Q: A glutamate on a loop of the target, a DUF6916 domain-containing protein from Rhodospirillales, lies against CDR2 of a nanobody binder.

The target sequence is: MIVHGVDLSKLPLLTVEQFEHAVGRTFLLETVPEPVAVRLDSVRRFPKLSVSLREPFTAFFSSASDVQLLEGLYKATLDGDTTLELYLIPIVAPPGRRCYQAVYN

The starting binder is: QVQLQESGGGLVQPGGSLRLSCAASGTNVRLNSLGWYRQAPGKERELVASILGSGTTYYAESVEGRFTISRDNVKNTLYLQMNSLKPEDTAMYYCRDYTTDSWGQGTQVTVSS

Predicted starting complex, target first:
Amino acid sequence: MIVHGVDLSKLPLLTVEQFEHAVGRTFLLETVPEPVAVRLDSVRRFPKLSVSLREPFTAFFSSASDVQLLEGLYKATLDGDTTLELYLIPIVAPPGRRCYQAVYN
Amino acid sequence: QVQLQESGGGLVQPGGSLRLSCAASGTNVRLNSLGWYRQAPGKERELVASILGSGTTYYAESVEGRFTISRDNVKNTLYLQMNSLKPEDTAMYYCRDYTTDSWGQGTQVTVSS
């Protein structure tokens, strides 16, 4: 979607709809010694609280990397194009995977 | 369609210097995260240096202070400047573009008297 000559598909992910469109895609986290790739597996919406301005949602990520990321803020790129910051929280994962969530209230 | 081509390897005496190049096509190095790896015969491939899209760099302890990773956005090329080379640096060197998950074919560096 283009507004005022700006392609909105190039903006940082800000809305639940933008995250939902990115499901299945890979984000490259700027970690050392090597970047870690995480895939956006799903997005879950929650009921809006009476005082909130938006519907809360959580984005769920997984990685095949054997690196266990700590809870924290990570700079990420999507497909070498869109940059954003993700605050990732490790969560319980099936064997052979590492999983994380990013919570938006 | 992404292609990475290494060059600049060769035979050099201990204490010498080489600069490796990794020319990229089908991708842009400016914002990509990139790295150099090496593999000596009978050993696993190991990370030598990386440079992230933000410009943050990392070096393996064995090469820190001797090697410098950099990129030239105009030439769309990743570099590895290798100084004070040691026989232990002998290996096939590969570039990697993490953003596109692509590897080059490698260039041989041999350090011997």

How do they meet?

A: All the structures and binding changes here are computed, with none measured in a lab. Numbering is sequential along each chain, not an antibody scheme. That glutamate, target Glu30, hydrogen-bonds to binder Gly53 and Ser54. Further along the loop, target Val32, Pro33, Glu34 and Pro35 meet the binder's framework, CDR2 and CDR3. Target Leu28, on a strand, lies against binder Tyr98.

Q: The first round is Ser54→Val in CDR2. The serine hydrogen-bonds to target Glu30 through both backbone and side chain. Gain, loss or no change?

A: A predicted loss, with no reliable pose. Valine lacks the hydroxyl, and its branched side chain may suit this turn poorly.

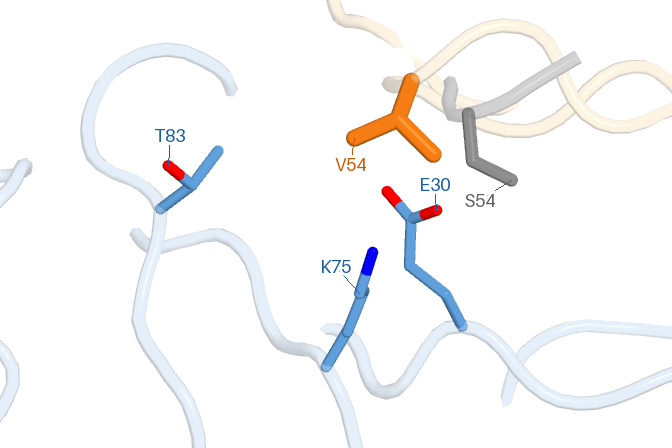
Ser54→Val near target Glu30, Lys75 and Thr83, with the old side chain gray, the new one orange and target residues blue. In every panel, a dashed line is a polar contact in that particular model; the description keeps to bonds found in a majority of the models.

Q: In CDR3, Thr99 only grazes target Leu28, Asp79 and Gly80. Might the Thr99→Met variant be expected to bind more poorly?

A: No; it is predicted to bind better and becomes the running best. Methionine rests on target Leu28, Thr77 and Asp79, probably because a longer nonpolar chain spans a gap that threonine leaves. Salt bridges also form from binder Arg30 to target Asp81 and from binder Arg96 to target Glu34.

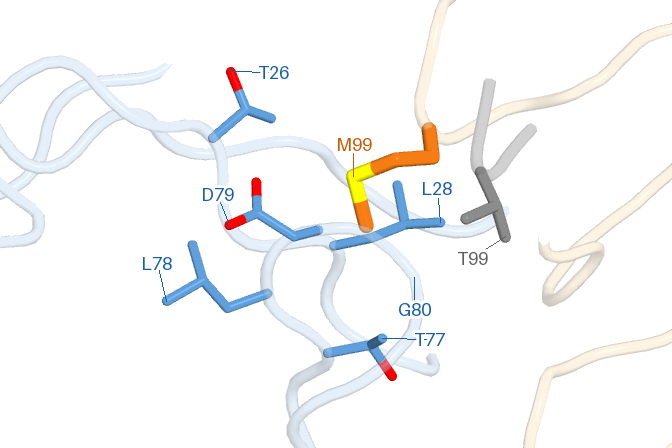
Thr99→Met with target Leu28, Thr77, Asp79 and Gly80.

Q: Ser33, in CDR1, brushes target Leu28, Glu30 and Pro35. If Ser33→Thr were the only difference from the running best, would binding remain the same?

A: No, predicted binding would fall sharply, and the binder's placement becomes uncertain. Threonine keeps the hydroxyl, so the trouble may be its branch next to the backbone.

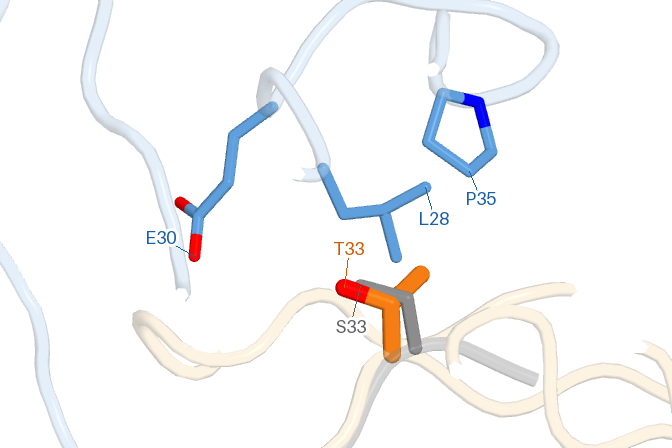
Ser33→Thr with target Leu28, Glu30 and Pro35.

Q: Ser33→Pro replaces the same lightly touching serine. Gain, loss or no change?

A: A large predicted loss, again without a dependable pose. Proline removes a backbone NH and restricts the chain, which could distort the end of CDR1.

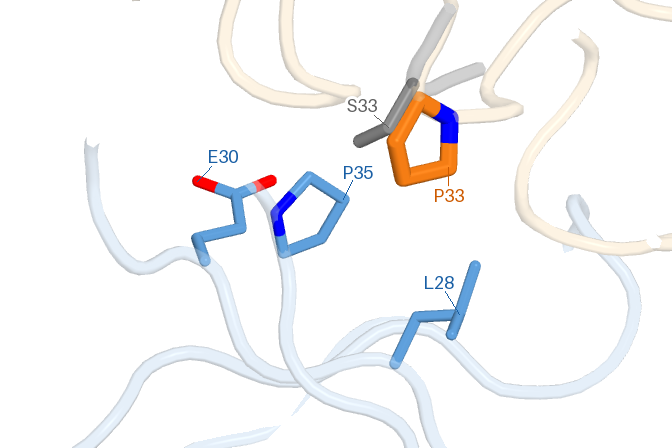
Ser33→Pro beside target Leu28, Glu30 and Pro35.

Q: Tyr58, in CDR2, leans on target Pro33. Should Tyr58→Met be expected to bind more poorly?

A: Yes, poorer binding is expected. Methionine lies against target Glu30 instead, and binder Thr56 gains a hydrogen bond there. However, binder Leu47 and Ser50 lose their contacts with target Pro33, and binder Gly53 loses its bond to Glu30. Aromatic rings stack well on proline, so tyrosine probably steadies this edge.

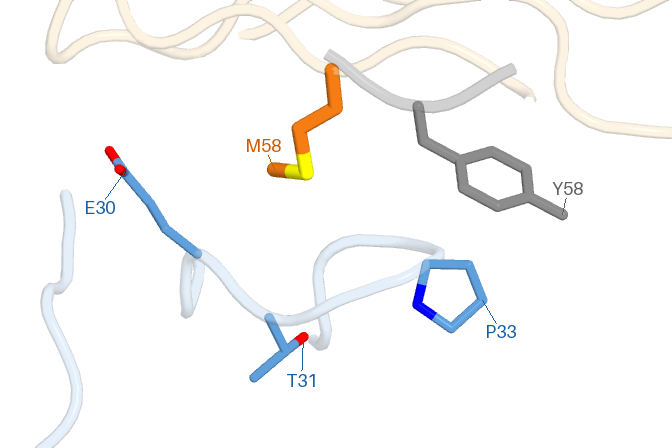
Tyr58→Met with target Glu30, Thr31 and Pro33.

Q: Ser33 still makes only glancing contact with target Leu28, Glu30 and Pro35. With Ser33→Tyr as the sole difference, would binding stay the same?

A: No, it is predicted to decrease. Tyrosine presses against all three and target Thr77, and hydrogen-bonds to Thr77 and the Leu28 backbone. Meanwhile binder Tyr98 comes off target Leu28, and binder Arg30 stops packing against target Asp81. The ring seems to win its contacts at other residues' expense.

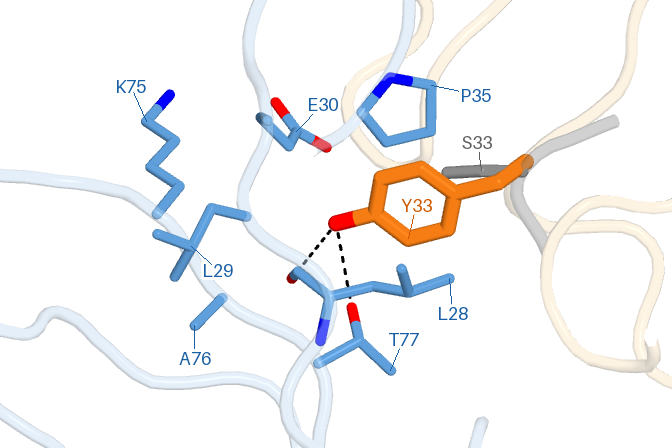
Ser33→Tyr among target Leu28, Glu30, Pro35 and Thr77.

Q: Ser54→Arg puts a positive charge where serine hydrogen-bonds to target Glu30. Gain, loss or no change?

A: A loss, as modelled. Arginine forms a salt bridge with Glu30 and reaches target Thr83 and Lys75, but that lysine is also positive. Binder Gly53 loses its bond to Glu30, and binder Met99 leaves target Thr77. Repulsion and bulk plausibly outweigh the new charge pair.

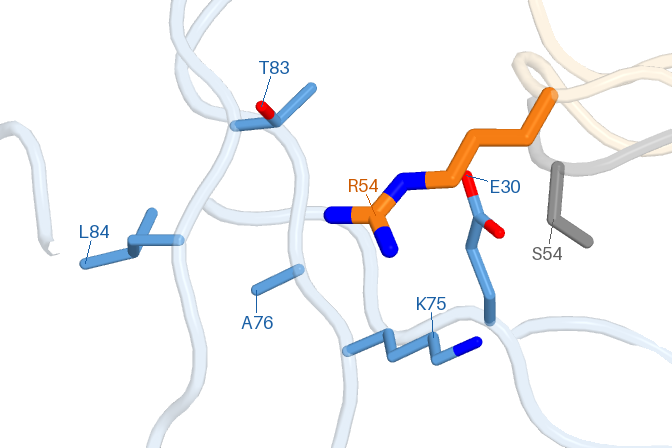
Ser54→Arg with target Glu30, Lys75 and Thr83.

Q: Asn32, in CDR1, sits against target Thr77. Might Asn32→Leu be expected to weaken binding?

A: No; the prediction is stronger binding, so the mutation is carried forward. Leucine settles on target Gly80, where the lack of a side chain may let a nonpolar group approach the backbone. Yet binder Arg30, Ser50 and Met99 each lose a contact, with target Asp81, Pro33 and Leu28 respectively, so the contacts don't fully explain the gain.

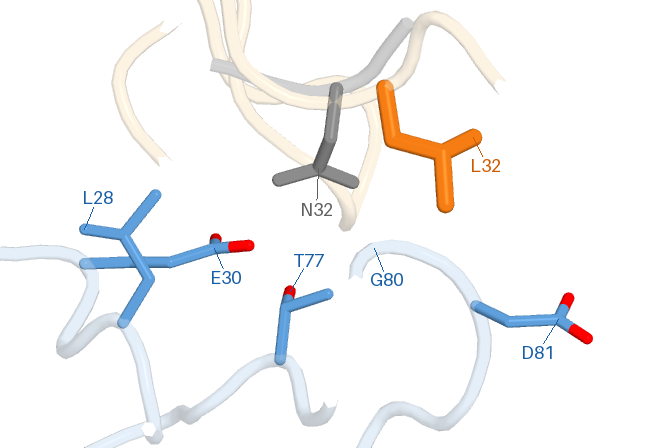
Asn32→Leu near target Thr77, Gly80 and Asp81.

Q: Ser54 keeps both kinds of hydrogen bond to target Glu30. If Ser54→Glu were the only change, would binding hold steady?

A: No, it is expected to drop steeply, and no convincing pose emerges. A long acidic side chain would probably repel Glu30, despite target Lys75 nearby.

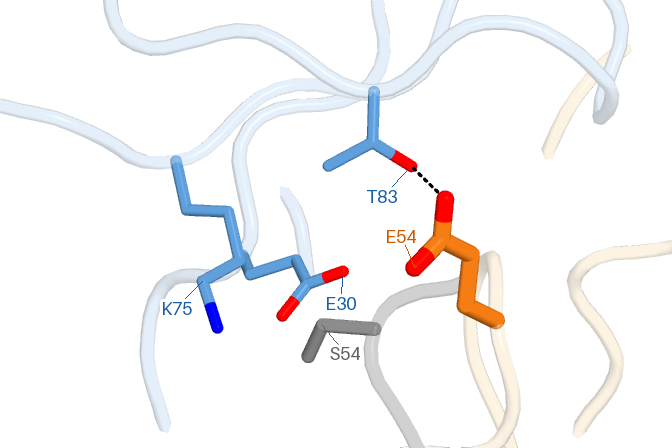
Ser54→Glu beside target Glu30, Lys75 and Thr83.

Q: Ser54→Gly removes the side chain that hydrogen-bonds to target Glu30. Gain, loss or no change?

A: A predicted gain, giving a new running best. The glycine backbone bonds to both target Glu30 and Lys75. Binder Thr56 now lies against Glu30 and bonds to it through backbone and side chain. Glycine's small size and flexibility likely let the turn wrap closer, more than repaying the lost hydroxyl.

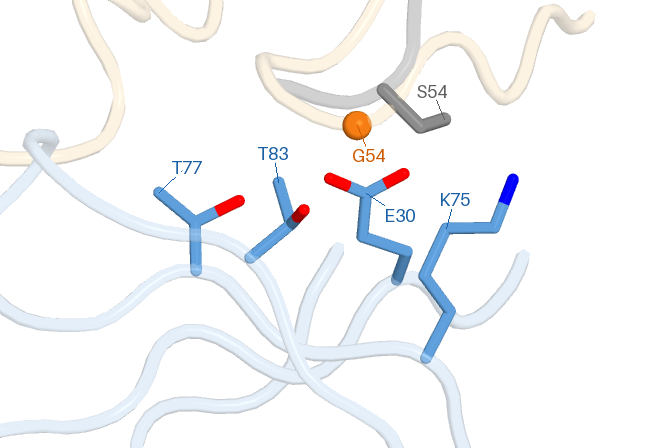
Ser54→Gly with target Glu30, Lys75, Thr77 and Thr83.

Q: Leu52, in CDR2, nestles against target Glu30 and Pro35. Would you expect Leu52→Arg to bind more poorly?

A: Yes, far poorer binding is expected, with no trustworthy pose. Although target Glu30 and Glu34 are close, this spot seems to need compact nonpolar packing rather than an opposite charge.

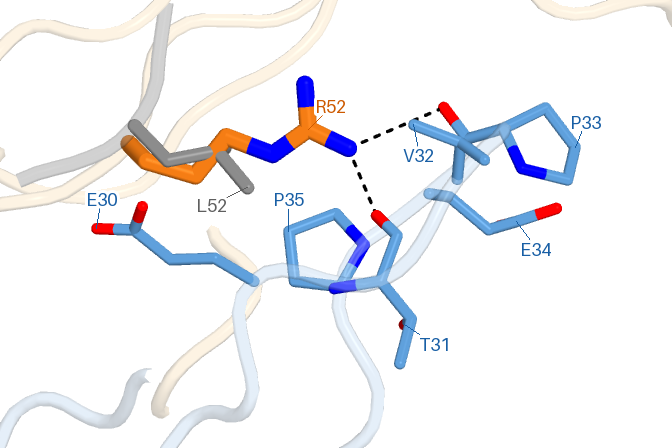
Leu52→Arg along the target loop from Glu30 to Pro35.

Q: Gly53 offers a backbone hydrogen bond to target Glu30. If Gly53→Phe alone set a variant apart, would binding be unchanged?

A: No, the computed binding would decrease greatly. Phenylalanine reaches target Thr83, while binder Leu32 regains target Gly80 and binder Ser50 regains the target Pro33 backbone. But positions 53 and 56 lose their bonds to Glu30, and binder Gly54 loses target Lys75. The ring probably pries the turn away.

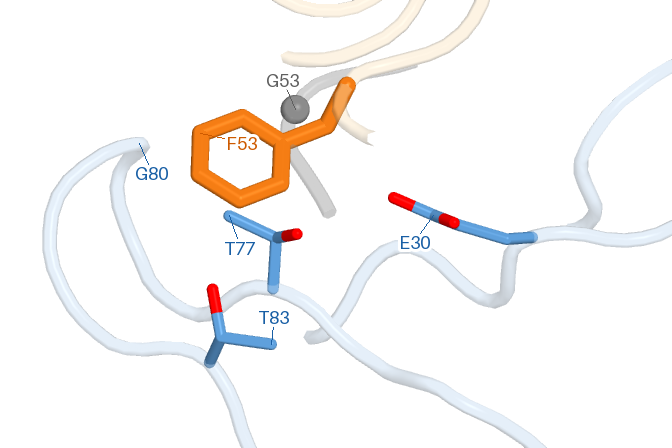
Gly53→Phe near target Glu30, Thr77 and Thr83.

Q: Gly54 bonds through its backbone to target Glu30 and Lys75. Gain, loss or no change from Gly54→Asn?

A: A large loss is predicted. Asparagine hydrogen-bonds to Glu30, but both backbone bonds go, as does binder Thr56's whole hold on that glutamate. Added packing of binder Leu32 on target Gly80 and binder Leu47 on target Glu34 doesn't compensate. Even a modest polar side chain appears to disrupt the turn.

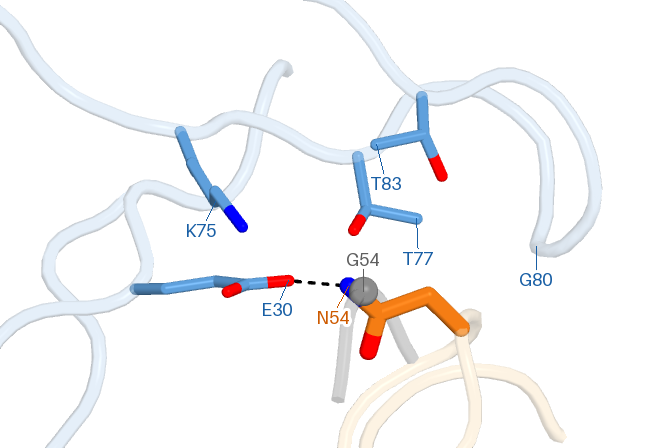
Gly54→Asn with target Glu30, Lys75 and Thr83.

Q: Tyr98, in CDR3, covers target Leu28 and Pro35. Might Tyr98→Asp be expected to bind more poorly?

A: Yes, much more poorly, and the predicted pose is unreliable. Aspartate presumably leaves that nonpolar patch uncovered while bringing negative charge near target Glu34.

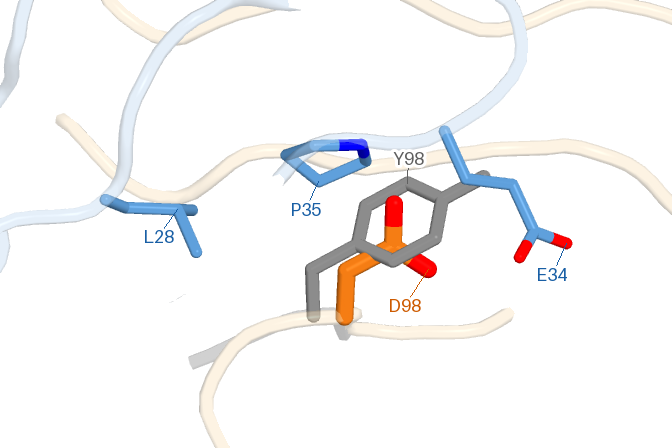
Tyr98→Asp, laid onto the earlier design's pose, with target Leu28, Glu34 and Pro35.

Q: In the running best, Met99 now rests only on target Asp79. If Met99→Leu were the only difference, would binding remain the same?

A: No, it is predicted to increase, and leucine stays. It keeps Asp79 and adds target Thr26 and Leu28. Its branched, less flexible side chain probably fits this strand surface more snugly.

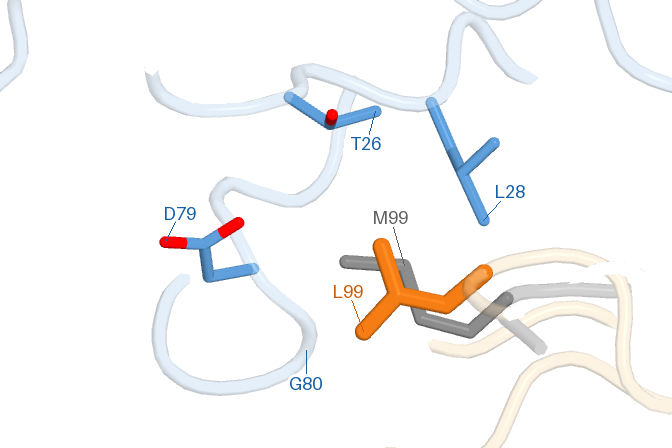
Met99→Leu with target Thr26, Leu28, Asp79 and Gly80.

Q: Gly54→Ser restores the original residue where glycine's backbone bonds to target Glu30 and Lys75. Gain, loss or no change?

A: A predicted loss. Serine bonds to Glu30 but merely touches Lys75, and binder Thr56 loses its backbone bond to Glu30. Binder Arg30 trades a bond to the target Asp81 backbone for a salt bridge, binder Leu31 leaves target Gly80, and binder Tyr37 packs against target Glu34. Glycine's advantage thus seems to persist with leucine at 99.

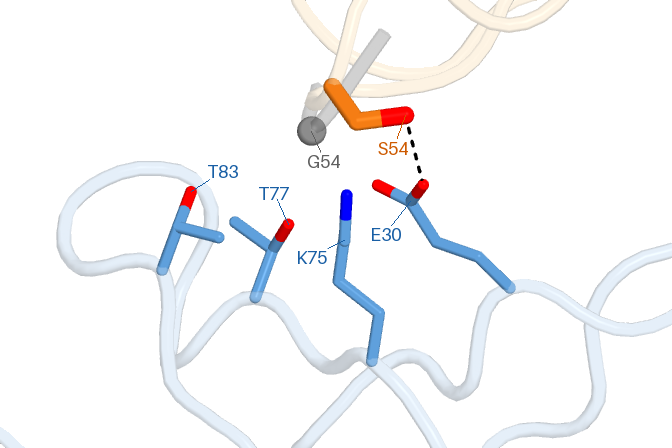
Gly54→Ser beside target Glu30, Lys75 and Thr83.

Q: Leu52 remains tucked against target Glu30 and Pro35. Might Leu52→His be expected to weaken binding?

A: Yes, much weaker binding is expected, and the binder finds no well-defined position. A flat, polar ring likely matches leucine's niche poorly, as arginine does.

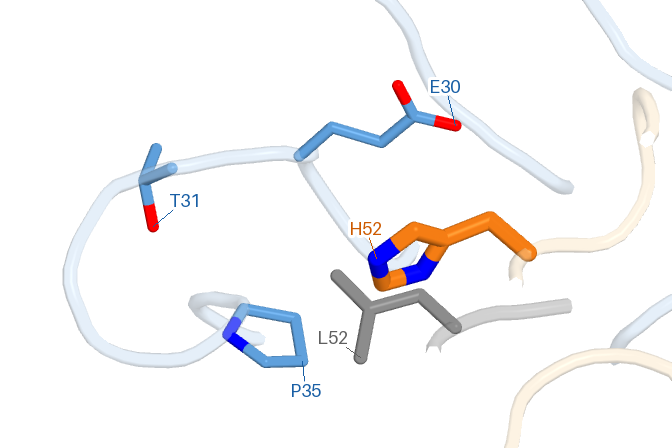
Leu52→His with target Glu30, Thr31 and Pro35.

Q: Leu99 lies across target Thr26, Leu28 and Asp79. With Leu99→Ser as the only difference, would binding stay the same?

A: No, predicted binding would decline substantially. Serine only skims target Leu28 and Gly80. Binder Arg30 gains a salt bridge to target Asp81, but binder Val29 and Arg30 lose contacts with Gly80, and binder Leu31 leaves target Thr82. Nonpolar bulk at 99 may also help keep CDR1 seated.

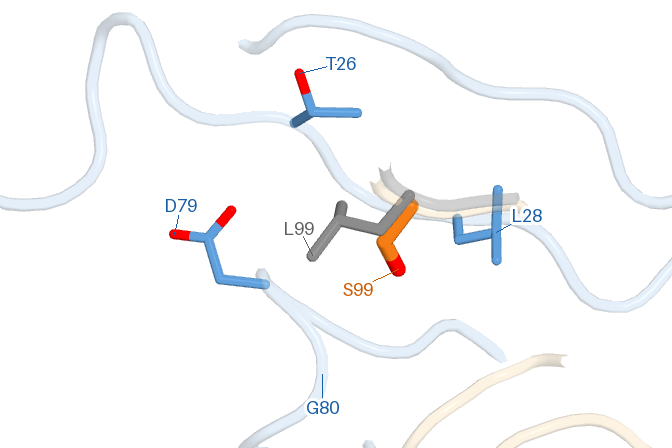
Leu99→Ser with target Thr26, Leu28, Asp79 and Gly80.

Q: Which design comes out best overall?

A: The one carrying Asn32→Leu, Ser54→Gly and Thr99→Leu, the last reached by way of methionine. It is predicted to bind far better than the start, with a confidently modelled interface.

Its sequence is: QVQLQESGGGLVQPGGSLRLSCAASGTNVRLLSLGWYRQAPGKERELVASILGGGTTYYAESVEGRFTISRDNVKNTLYLQMNSLKPEDTAMYYCRDYLTDSWGQGTQVTVSS

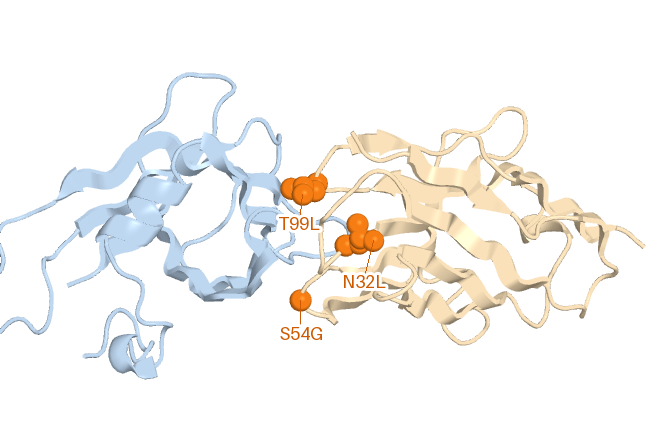
The whole final complex, with the target pale blue, the binder pale orange and the side chains that differ from the start as orange spheres.

Q: What does this target want from a binder?

A: The predictions favor a close-fitting CDR2 turn around target Glu30 and Lys75, with glycines at binder positions 53 and 54 and Thr56 free to hydrogen-bond. They also favor nonpolar cover: binder Leu52 on target Pro35, Tyr58 on target Val32 and Pro33, Tyr98 on target Leu28 and Pro35, and Leu99 on target Thr26, Leu28 and Asp79. Leucine is preferred to asparagine at binder position 32, though its role is unclear.

Binder Tyr37 and Arg96 pair with target Glu34, and binder Arg30 and Leu31 bond backbone to backbone with target Gly80, but no mutation tests these directly.

The predictions argue against side chains at binder positions 53 and 54, polar or charged replacements at 52 and 98, losing the ring at 58, small polar residues at 99, and branched, rigid or bulky substitutes for Ser33. Here a new contact seems worthwhile only if the main anchors around it stay in place.